# An antibody against an ArnR1-like helical surface

A charged glutamate sits among hydrophobic neighbours near the C-terminus of the target, an ArnR1-like winged helix-turn-helix domain-containing protein from an unclassified Methanothrix. The binder facing it is an antibody Fv. All structures and binding outcomes here are computed predictions, and none comes from an assay.

Target sequence: MVSNRYTKKIYVHILDACSNGAGKTQIVYECNLNFRAFESHMDNLIRAGLIRVETVDCRSHYFTTDKGREVLSRLNALIEMLSL

Starting antibody: VH: QVQLLESGGKLVKPGGSLRLSCAASGFGIWVRGMIWIRQAPGKGLEWISYIMPAEDKAIYADSLMGRFTISRDNAKNSLYLQMNSLRTEDTAVYYCARGPSFLLAFLGGKPAFIHWGQGTLVTVSS VL: DIVMTQSPLSLPVTPGEPASISCRSSQSVLNLFGNYNLEWYLQKPGQSPQLLIYLVSNRASGVPDRFSGSGSGTDFTLKISRVEAEDAGVYYCMQRLPFRLTFGGGTKVEIK

Computed backbone of the complex, before any changes:
């Protein structure tokens, strides 16, 4: 199992990629994932309320929720304060 | 695809006011720090203001002497620059920009860099 | 305010020759993690600035390896090992510490 920094980087990357909506193939490609890792990470993010899914024409579209956007924006603000 | 499109630049008389808009797509406007930068004709780049991610904390260049206000509307995914008491010296192309982010770099990835808009021209002339 | 001073202001260069641009900050631009948030940009006529170098010495994606950056403390340098015609434009250094972005005055590189 991939853990630590790599997993956290993937979650942040997925939240960013889904900010304006994204399909499974786009996320897998942009985040350099395999499909099993995609399902595991996406399940975790959905359970945490950070991603929601909508199905249109039998295709799933993933959107970062308001909670997910708040988490991402707060992380960016913290990093700004630290990395000046 | 990240895009920033500035609008509202026009000819304004000295002492007037003008509000510039910047429509963002491909990301949420509150997620990253946002920036206004200007460039007077034939001159260099001059930073104007910065608004923090998440919160409405803003920082301004001292040279503006409180005449400009940066703000954003999360529902419209747009950034604004309210300019008051305009002077001929304020004539410039105004750029909206998405600030850099080192969050992914902190986590072992690559940083995200400043993304510039196309600019909008403000002319302050009698 | 941190003042970024560039030199030279104008740099005519023969194609194939090296070029060197200096940037000096009025005070340290070292962040809390021991890195300098110092970047170099190229602005071609009619275009928005484009990133060349970040964190003093790292080339941005797609930037040729003829561009290199170096420096520490308050003194930073951008070098172009062999200038090409497409390198013409105005070069800016920039720092963003602490939340403020400050640009150098620019260096106009002209191809002779």
């Amino acid at each position: 199992m991939v853990s630590n920094r790599y997993t956290k980087k993937i979650y942040v990357h997925i939240l960013d990629a889904c900010s304006n909506g994204a399909g499974k193939t786009q996320i897998v490609y942009e985040c350099n994932l395999n499909f099993r890792a995609f399902e595991s990470h996406m399940d975790n993010l959905i359970r945490a309320g950070l991603i929601r899914v909508e199905t249109v024409d039998c295709r799933s579209h993933y959107f970062t929720t308001d909670k997910g956007r708040e988490v991402l924006s707060r992380l960016n603000a913290l990093i700004e304060m630290l990395s000046l | 695809q990240v895009q920033l499109l500035e609008s509202g630049g026009k000819l304004v008389k000295p002492g007037g006011s003008l509000r510039l808009s910047c429509a963002a797509s491909g990301f949420g406007i509150w997620v990253r720090g946002m920036i206004w930068i200007r460039q007077a004709p034939g001159k260099g780049l001059e930073w104007i203001s910065y608004i923090m991610p998440a919160e409405d904390k803003a920082i301004y260049a001292d040279s503006l002497m409180g005449r400009f206000t940066i703000s954003r509307d999360n529902a419209k995914n747009s950034l604004y620059l309210q300019m008051n008491s305009l002077r001929t010296e304020d004539t410039a192309v105004y750029y909206c920009a998405r600030g850099p982010s080192f969050l992914l770099a902190f986590l072992g990835g690559k940083p995200a860099f400043i993304h510039w808009g196309q600019g909008t021209l403000v002319t302050v002339s009698s | 305010d941190i003042v970024m001073t560039q030199s030279p202001l104008s740099l005519p260069v023969t194609p194939g020759e090296p070029a060197s641009i200096s940037c000096r900050s009025s005070q340290s631009v070292l962040n809390l993690f021991g890195n300098y948030n110092l970047e170099w940009y190229l602005q071609k006529p009619g275009q928005s600035p484009q990133l060349l170098i970040y964190l003093v010495s790292n080339r941005a994606s797609g930037v040729p390896d003829r561009f290199s950056g170096s420096g520490s403390g308050t003194d930073f340098t951008l070098k172009i090992s062999r200038v090409e015609a497409e390198d013409a434009g105005v070069y800016y250094c920039m720092q963003r510490l602490p939340f403020r972005l400050t640009f150098g005055g620019g260096t106009k590189v002209e191809i002779k």

Numbering is sequential along each chain, and residues without a heavy-chain or light-chain label belong to the target. At the start, that glutamate, Glu80, pairs with heavy-chain Tyr50 and light-chain Arg96. Each round mutates the parent, meaning the best design so far.

## CDR-H2 and Glu80

What happens when heavy-chain methionine 52 goes to threonine and glutamate 55 to leucine? The methionine rests against Ala77, while the glutamate has no steady contact.

Computed binding rises sharply, and this design becomes the parent. Both new residues pack against Glu80 and hydrogen-bond to it, the leucine through its backbone, although the bond from heavy-chain Tyr50 is lost. The leucine also covers Ala77. Adding a hydroxyl and removing a negative charge near Glu80 plausibly both help.

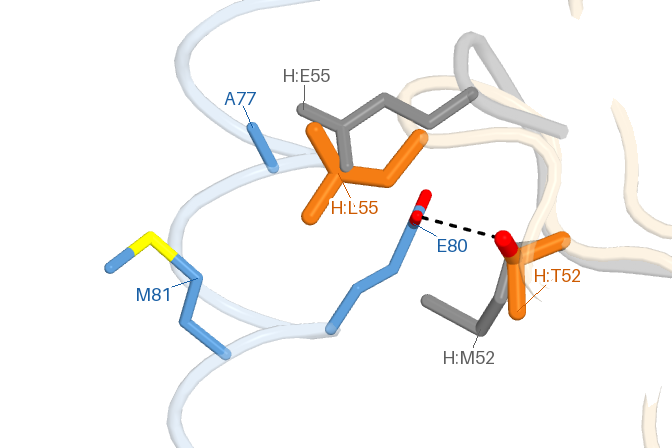
Heavy-chain methionine 52 to threonine and glutamate 55 to leucine beside Ala77, Glu80 and Met81, with old side chains gray, new ones orange and target residues blue. Dashes in these pictures mark polar contacts in a single prediction; only those that persist from model to model count as bonds in the text.

## CDR-H3 and the N-terminal helix

How does the design respond to heavy-chain leucine 104 to arginine with light-chain phenylalanine 99 to asparagine? The leucine touches Val12 and His13, the phenylalanine Glu80 and Ser83.

By the model, it is far less likely to bind, so the parent stays. No reliable pose emerges. Making two hydrophobic contacts polar may cost too much packing.

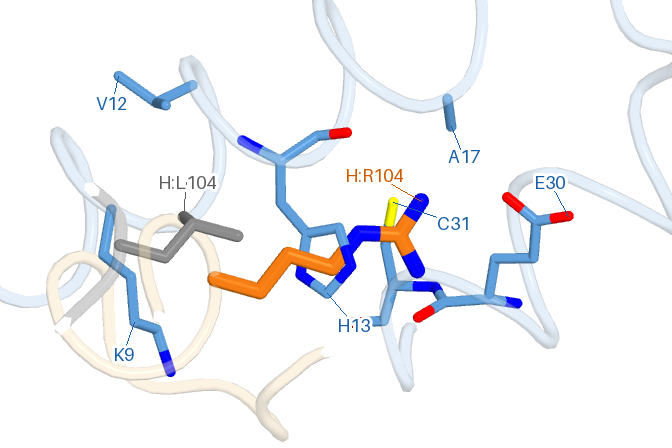
Heavy-chain leucine 104 to arginine, overlaid on the parent's pose near Lys9, Val12 and His13.

What about heavy-chain lysine 57 to histidine, with leucines 103 and 107 both to phenylalanine? The lysine grazes Glu80. The first leucine nestles among Val12, Leu75, Asn76 and Ile79, and the second meets Lys9 and Val12.

Computed binding falls steeply, and the mutations are dropped. The model cannot place this antibody with confidence, but the rings may fit poorly where leucines sat.

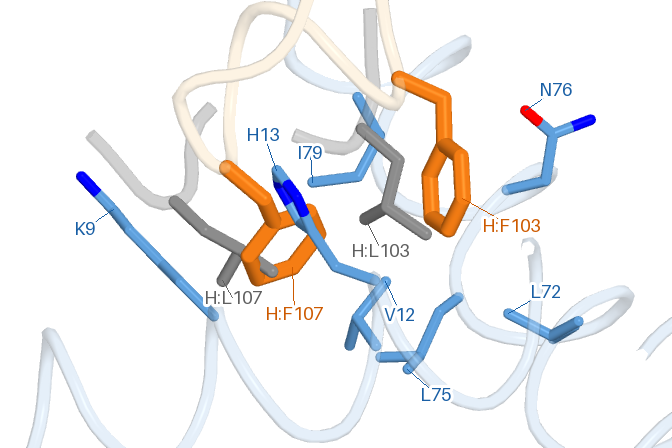
Heavy-chain leucines 103 and 107 to phenylalanine, with Lys9, Val12, Leu75 and Ile79.

## CDR-H1 around Ser19 and Arg69

What follows from heavy-chain phenylalanine 27 to methionine and lysine 110 to glutamine? The phenylalanine only brushes Ser19 and Asn20, and the lysine has no lasting partner.

The variant is predicted to bind much more weakly, lacks a dependable pose and is discarded. Such sparse contacts do not explain the loss.

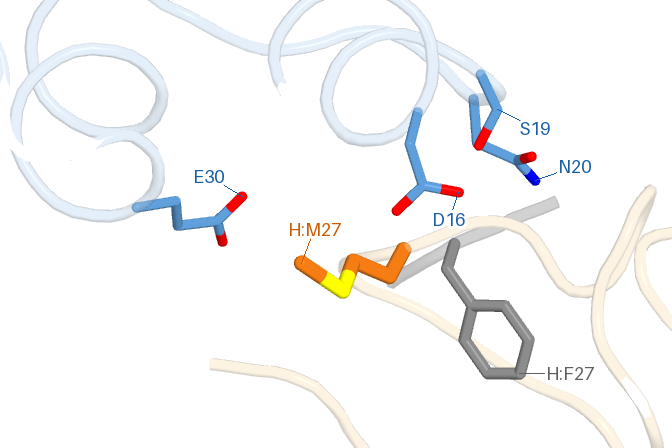
Heavy-chain phenylalanine 27 to methionine near Asp16, Ser19 and Asn20.

How do heavy-chain tryptophan 30 to phenylalanine and valine 31 to isoleucine fare? The tryptophan hydrogen-bonds to the Ser19 backbone and lies against Ser19, Thr64, Arg69 and Leu72. The valine touches Asp16 and Ser19.

Computed binding goes down, and the parent stands. The phenylalanine keeps only Arg69, while the isoleucine skims the surface. Together they seem to loosen this loop's packing.

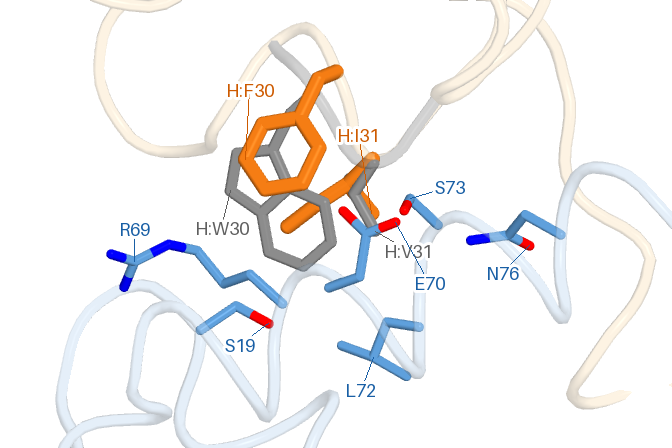
Heavy-chain tryptophan 30 to phenylalanine and valine 31 to isoleucine, with Ser19, Arg69 and Leu72.

What if heavy-chain tryptophan 30 to phenylalanine comes instead with heavy-chain phenylalanine 102 to proline and light-chain leucine 32 to serine? The tryptophan's contacts are as above, the outgoing phenylalanine grazes Ile79 and Leu84, and the leucine rests on Leu84.

This combination is predicted to bind more tightly and becomes the parent. Heavy-chain Phe30 now reaches Ser19, Arg69 and Leu72, the proline lightly touches Ile79, and the serine has no steady contact. The contacts offer no clear reason for the gain, though proline may stiffen CDR-H3 in a useful shape.

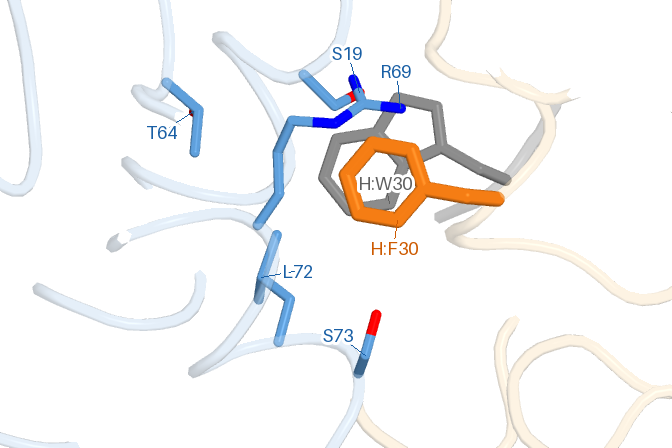
Heavy-chain tryptophan 30 to phenylalanine among Ser19, Thr64, Arg69 and Leu72.

Where do heavy-chain glycine 28 to alanine and valine 31 to isoleucine lead? Both old residues meet Ser19, the glycine through a backbone hydrogen bond.

The model rates the variant less likely to bind, and it is set aside. The alanine packs against Ser19 without that bond, the isoleucine reaches Asp16 and Leu72, and heavy-chain Phe30 leaves Ser19. Glycine's flexibility may matter in this loop.

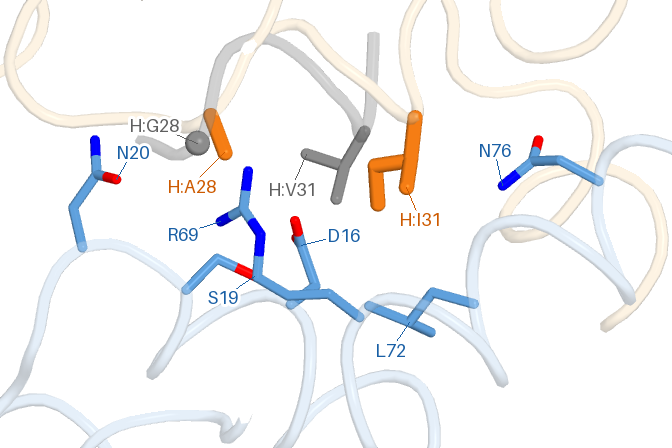
Heavy-chain glycine 28 to alanine and valine 31 to isoleucine beside Asp16, Ser19 and Leu72.

## The surface from Ile79 to Asp16

What comes of heavy-chain leucine 103 to isoleucine and phenylalanine 106 to tryptophan? Both old residues touch Ile79, and the leucine also meets Val12, Leu75 and Asn76.

Computed binding goes up, and both mutations carry forward. The isoleucine retains the hydrophobic contacts and adds a backbone hydrogen bond to Asn76, while the tryptophan spans Ile79 and Leu84. Heavy-chain Lys57 gains hydrogen bonds to Ser83 and the Glu80 backbone. Different branching and a broader ring probably fit this nonpolar patch better, though their shares cannot be separated.

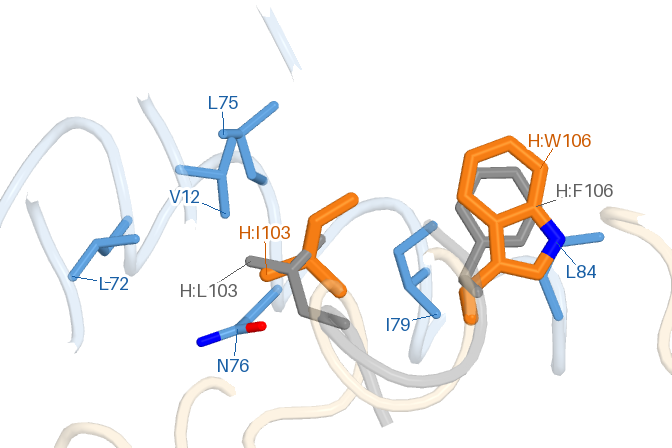
Heavy-chain leucine 103 to isoleucine and phenylalanine 106 to tryptophan, with Val12, Asn76, Ile79 and Leu84.

What do heavy-chain phenylalanine 30 to glutamate and serine 101 to glutamate do? The ring leans on Arg69, and the serine just reaches Asn76.

Predicted binding is far weaker, with no trustworthy pose, so the parent remains. Losing the ring's packing could contribute, as could crowding a long acidic side chain in near Asp16.

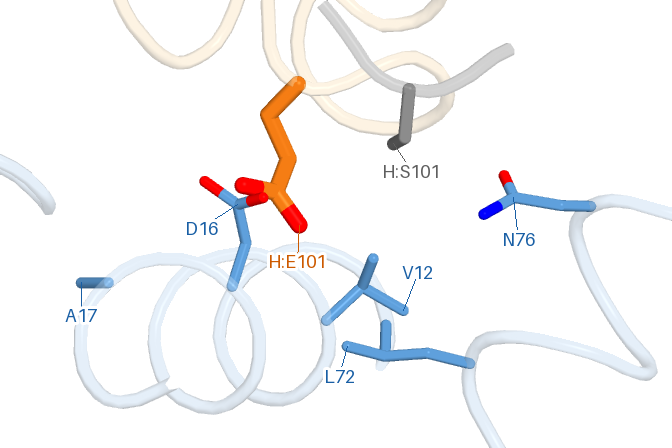
Heavy-chain serine 101 to glutamate, overlaid on the parent's pose near Asp16, Leu72 and Asn76.

How about heavy-chain valine 31 to isoleucine with glycine 109 to glutamate? The valine contacts Ser19, and the glycine brushes His13.

This design is much less likely to bind, by the model, and is not kept. The isoleucine meets Asp16 and Leu72, and the glutamate hydrogen-bonds to His13. However, the pose shifts and heavy-chain Lys57 loses its hydrogen bonds, suggesting that local gains come at the expense of the overall fit.

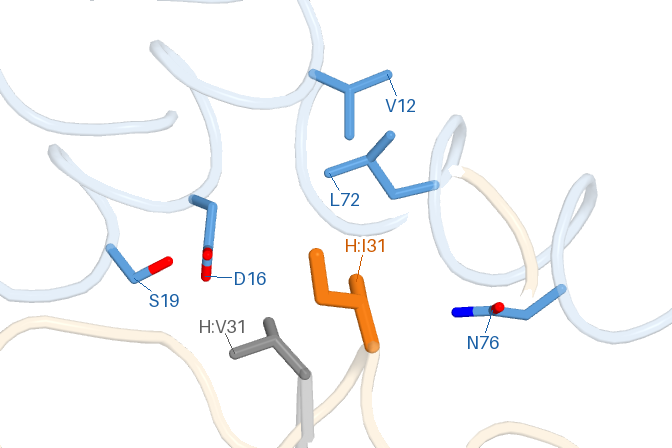
Heavy-chain valine 31 to isoleucine near Asp16, Ser19 and Leu72.

What results from heavy-chain isoleucine 29 to phenylalanine, valine 31 to isoleucine and arginine 32 to tyrosine? The old isoleucine has no steady contact, the valine touches Ser19, and the arginine forms a salt bridge with Asp16.

The trio is predicted to bind more tightly and gives the new parent. The tyrosine packs against Asp16 and hydrogen-bonds to it, and the heavy-chain Gly28 backbone bonds there too. Heavy-chain Ile31 meets Asp16 and Leu72 and makes a backbone hydrogen bond to Asn76, while the phenylalanine stays off the target. Since that isoleucine also appears in three rejected variants, its value seems to depend on its neighbours.

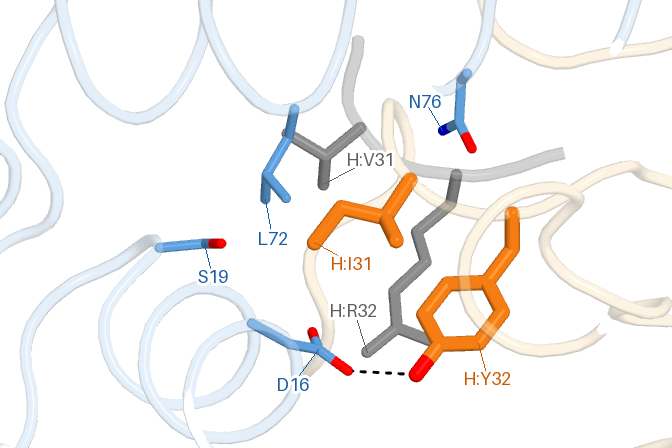
Heavy-chain valine 31 to isoleucine and arginine 32 to tyrosine, with Asp16, Leu72 and Asn76.

## The C-terminal helix and tail

What is the effect of heavy-chain glycine 33 to proline and light-chain phenylalanine 99 to proline? The glycine has no regular target partner, and the phenylalanine lies on Leu84.

Computed binding is essentially unchanged, and the parent is retained. Neither proline holds a contact. Heavy-chain Ile103 trades its Asn76 bond for packing against Leu72 and Leu75, so gains and losses may cancel.

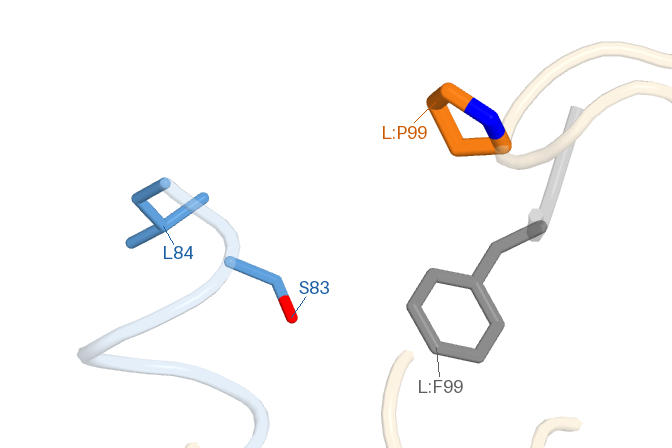
Light-chain phenylalanine 99 to proline beside Ser83 and Leu84.

How do heavy-chain lysine 57 to tyrosine, proline 102 to asparagine and leucine 107 to tyrosine play out? The lysine bonds to the Glu80 backbone and touches Leu84. The proline sits against Asn76, Ile79 and Glu80, and the leucine against Arg5, Lys8 and Lys9.

The model finds binding far less likely and settles on no pose, leaving the parent in place. Three contact points change at once, and any could be responsible.

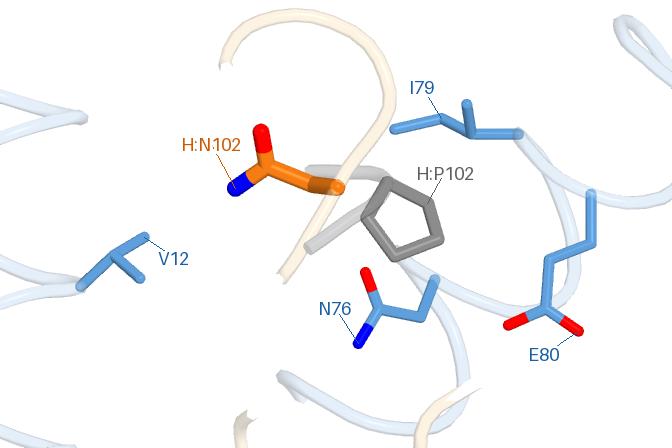
Heavy-chain proline 102 to asparagine, overlaid on the parent's pose near Asn76, Ile79 and Glu80.

What happens with heavy-chain phenylalanine 30 to tyrosine, heavy-chain proline 102 to alanine and light-chain phenylalanine 33 to alanine? The heavy-chain ring covers Arg69 and Leu72, the proline meets Asn76, Ile79 and Glu80, and the light-chain ring touches Arg5.

Computed binding drops a long way, and nothing carries forward. The tyrosine keeps the ring's contacts, but the heavy-chain alanine only grazes Ile79 and the light-chain alanine loses Arg5. The tyrosine gains a backbone bond to Asn76 while heavy-chain Ile31 and Ile103 lose theirs. The shortened side chains look the likelier cause.

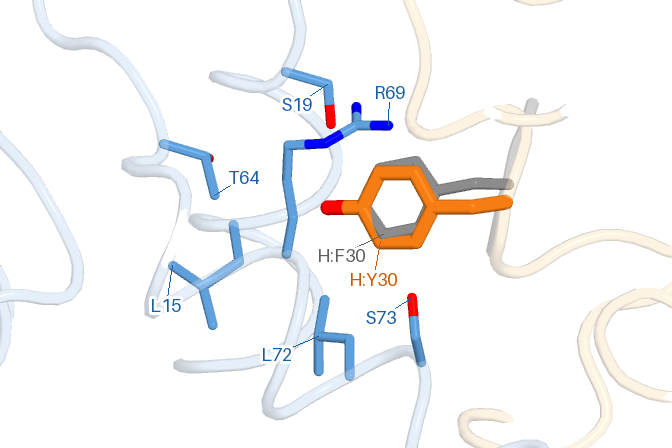
Heavy-chain phenylalanine 30 to tyrosine among Ser19, Arg69 and Leu72.

## Around Asp16

What about heavy-chain tyrosine 32 to leucine and glycine 108 to asparagine? The tyrosine hydrogen-bonds to Asp16, and the glycine backbone to Lys9.

The variant is expected to bind much more weakly and is dropped. The leucine scarcely reaches Asp16, the asparagine has no stable contact, and heavy-chain Gly28 releases Asp16. The missing hydrogen bonds probably account for much of the decline.

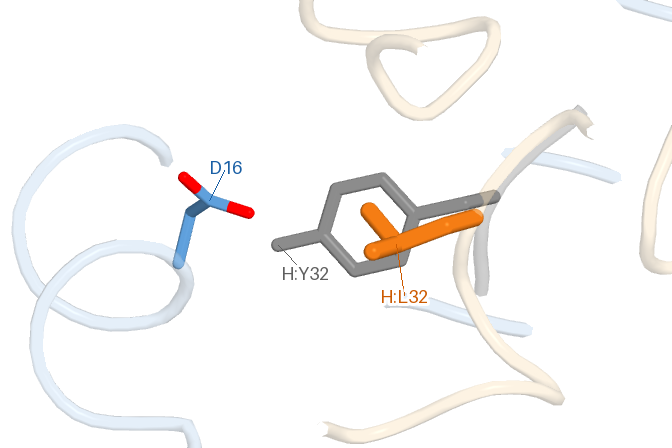
Heavy-chain tyrosine 32 to leucine beside Asp16.

How do heavy-chain aspartate 56 to alanine and serine 101 to arginine fare? The aspartate lightly touches Glu80, and the serine Asn76.

Computed binding goes down sharply, so the parent stays. The alanine still brushes Glu80. The arginine forms a salt bridge with Asp16, but heavy-chain Gly28 and Tyr32 lose their bonds there, and heavy-chain Ile31 loses its bond to Asn76. Variants with either charge here fare poorly, hinting that size is the problem, although each carries a second mutation.

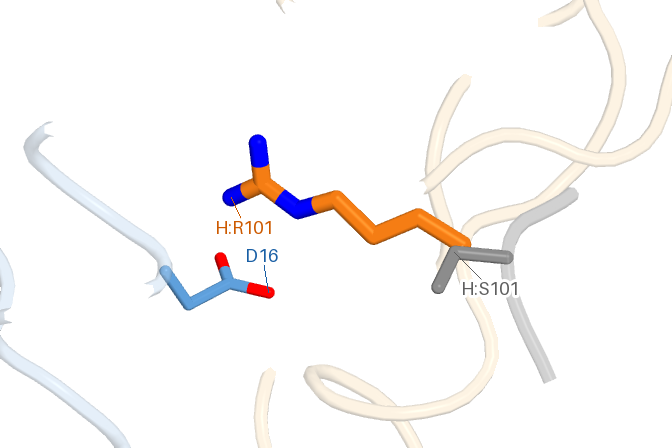
Heavy-chain serine 101 to arginine beside Asp16.

## The whole interface

The best design comes from the round that introduces heavy-chain Phe29, Ile31 and Tyr32. It also carries heavy-chain Phe30, Thr52, Leu55, Pro102, Ile103 and Trp106, plus light-chain Ser32. Its interface is confidently modelled, and it is predicted to bind far more tightly than the starting antibody.

Final antibody: VH: QVQLLESGGKLVKPGGSLRLSCAASGFGFFIYGMIWIRQAPGKGLEWISYITPALDKAIYADSLMGRFTISRDNAKNSLYLQMNSLRTEDTAVYYCARGPSPILAWLGGKPAFIHWGQGTLVTVSS VL: DIVMTQSPLSLPVTPGEPASISCRSSQSVLNSFGNYNLEWYLQKPGQSPQLLIYLVSNRASGVPDRFSGSGSGTDFTLKISRVEAEDAGVYYCMQRLPFRLTFGGGTKVEIK

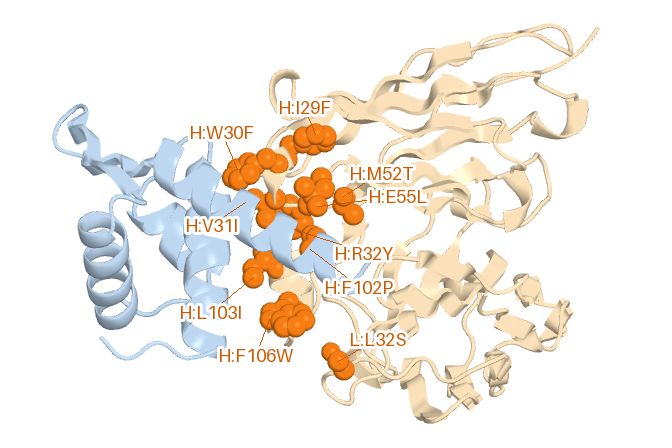
The final complex, with the target pale blue, the binder pale orange and side chains that differ from the start as orange spheres.

The predictions favor an interface carried by the heavy chain, though the evidence comes from combined mutations. At Glu80 they favor a small hydroxyl and an uncharged neighbour, heavy-chain Thr52 and Leu55. At Asp16 they favor neutral hydrogen bonds from heavy-chain Tyr32 and the heavy-chain Gly28 backbone, with hydrophobic heavy-chain Phe30 and Ile31 covering Leu72.

Across Val12, Asn76 and Ile79, the preferred set is compact heavy-chain Pro102 and Ile103 beside aromatic heavy-chain Trp106. Aliphatic heavy-chain Leu104 and Leu107 line the N-terminal helix. The predictions disfavor variants that put rings at heavy-chain positions 103 or 107, place long charged side chains at heavy-chain 101 or 104, or replace heavy-chain Pro102 or glycines 28, 108 and 109. They also caution against adding a salt bridge or hydrogen bond that displaces the bonds already around it.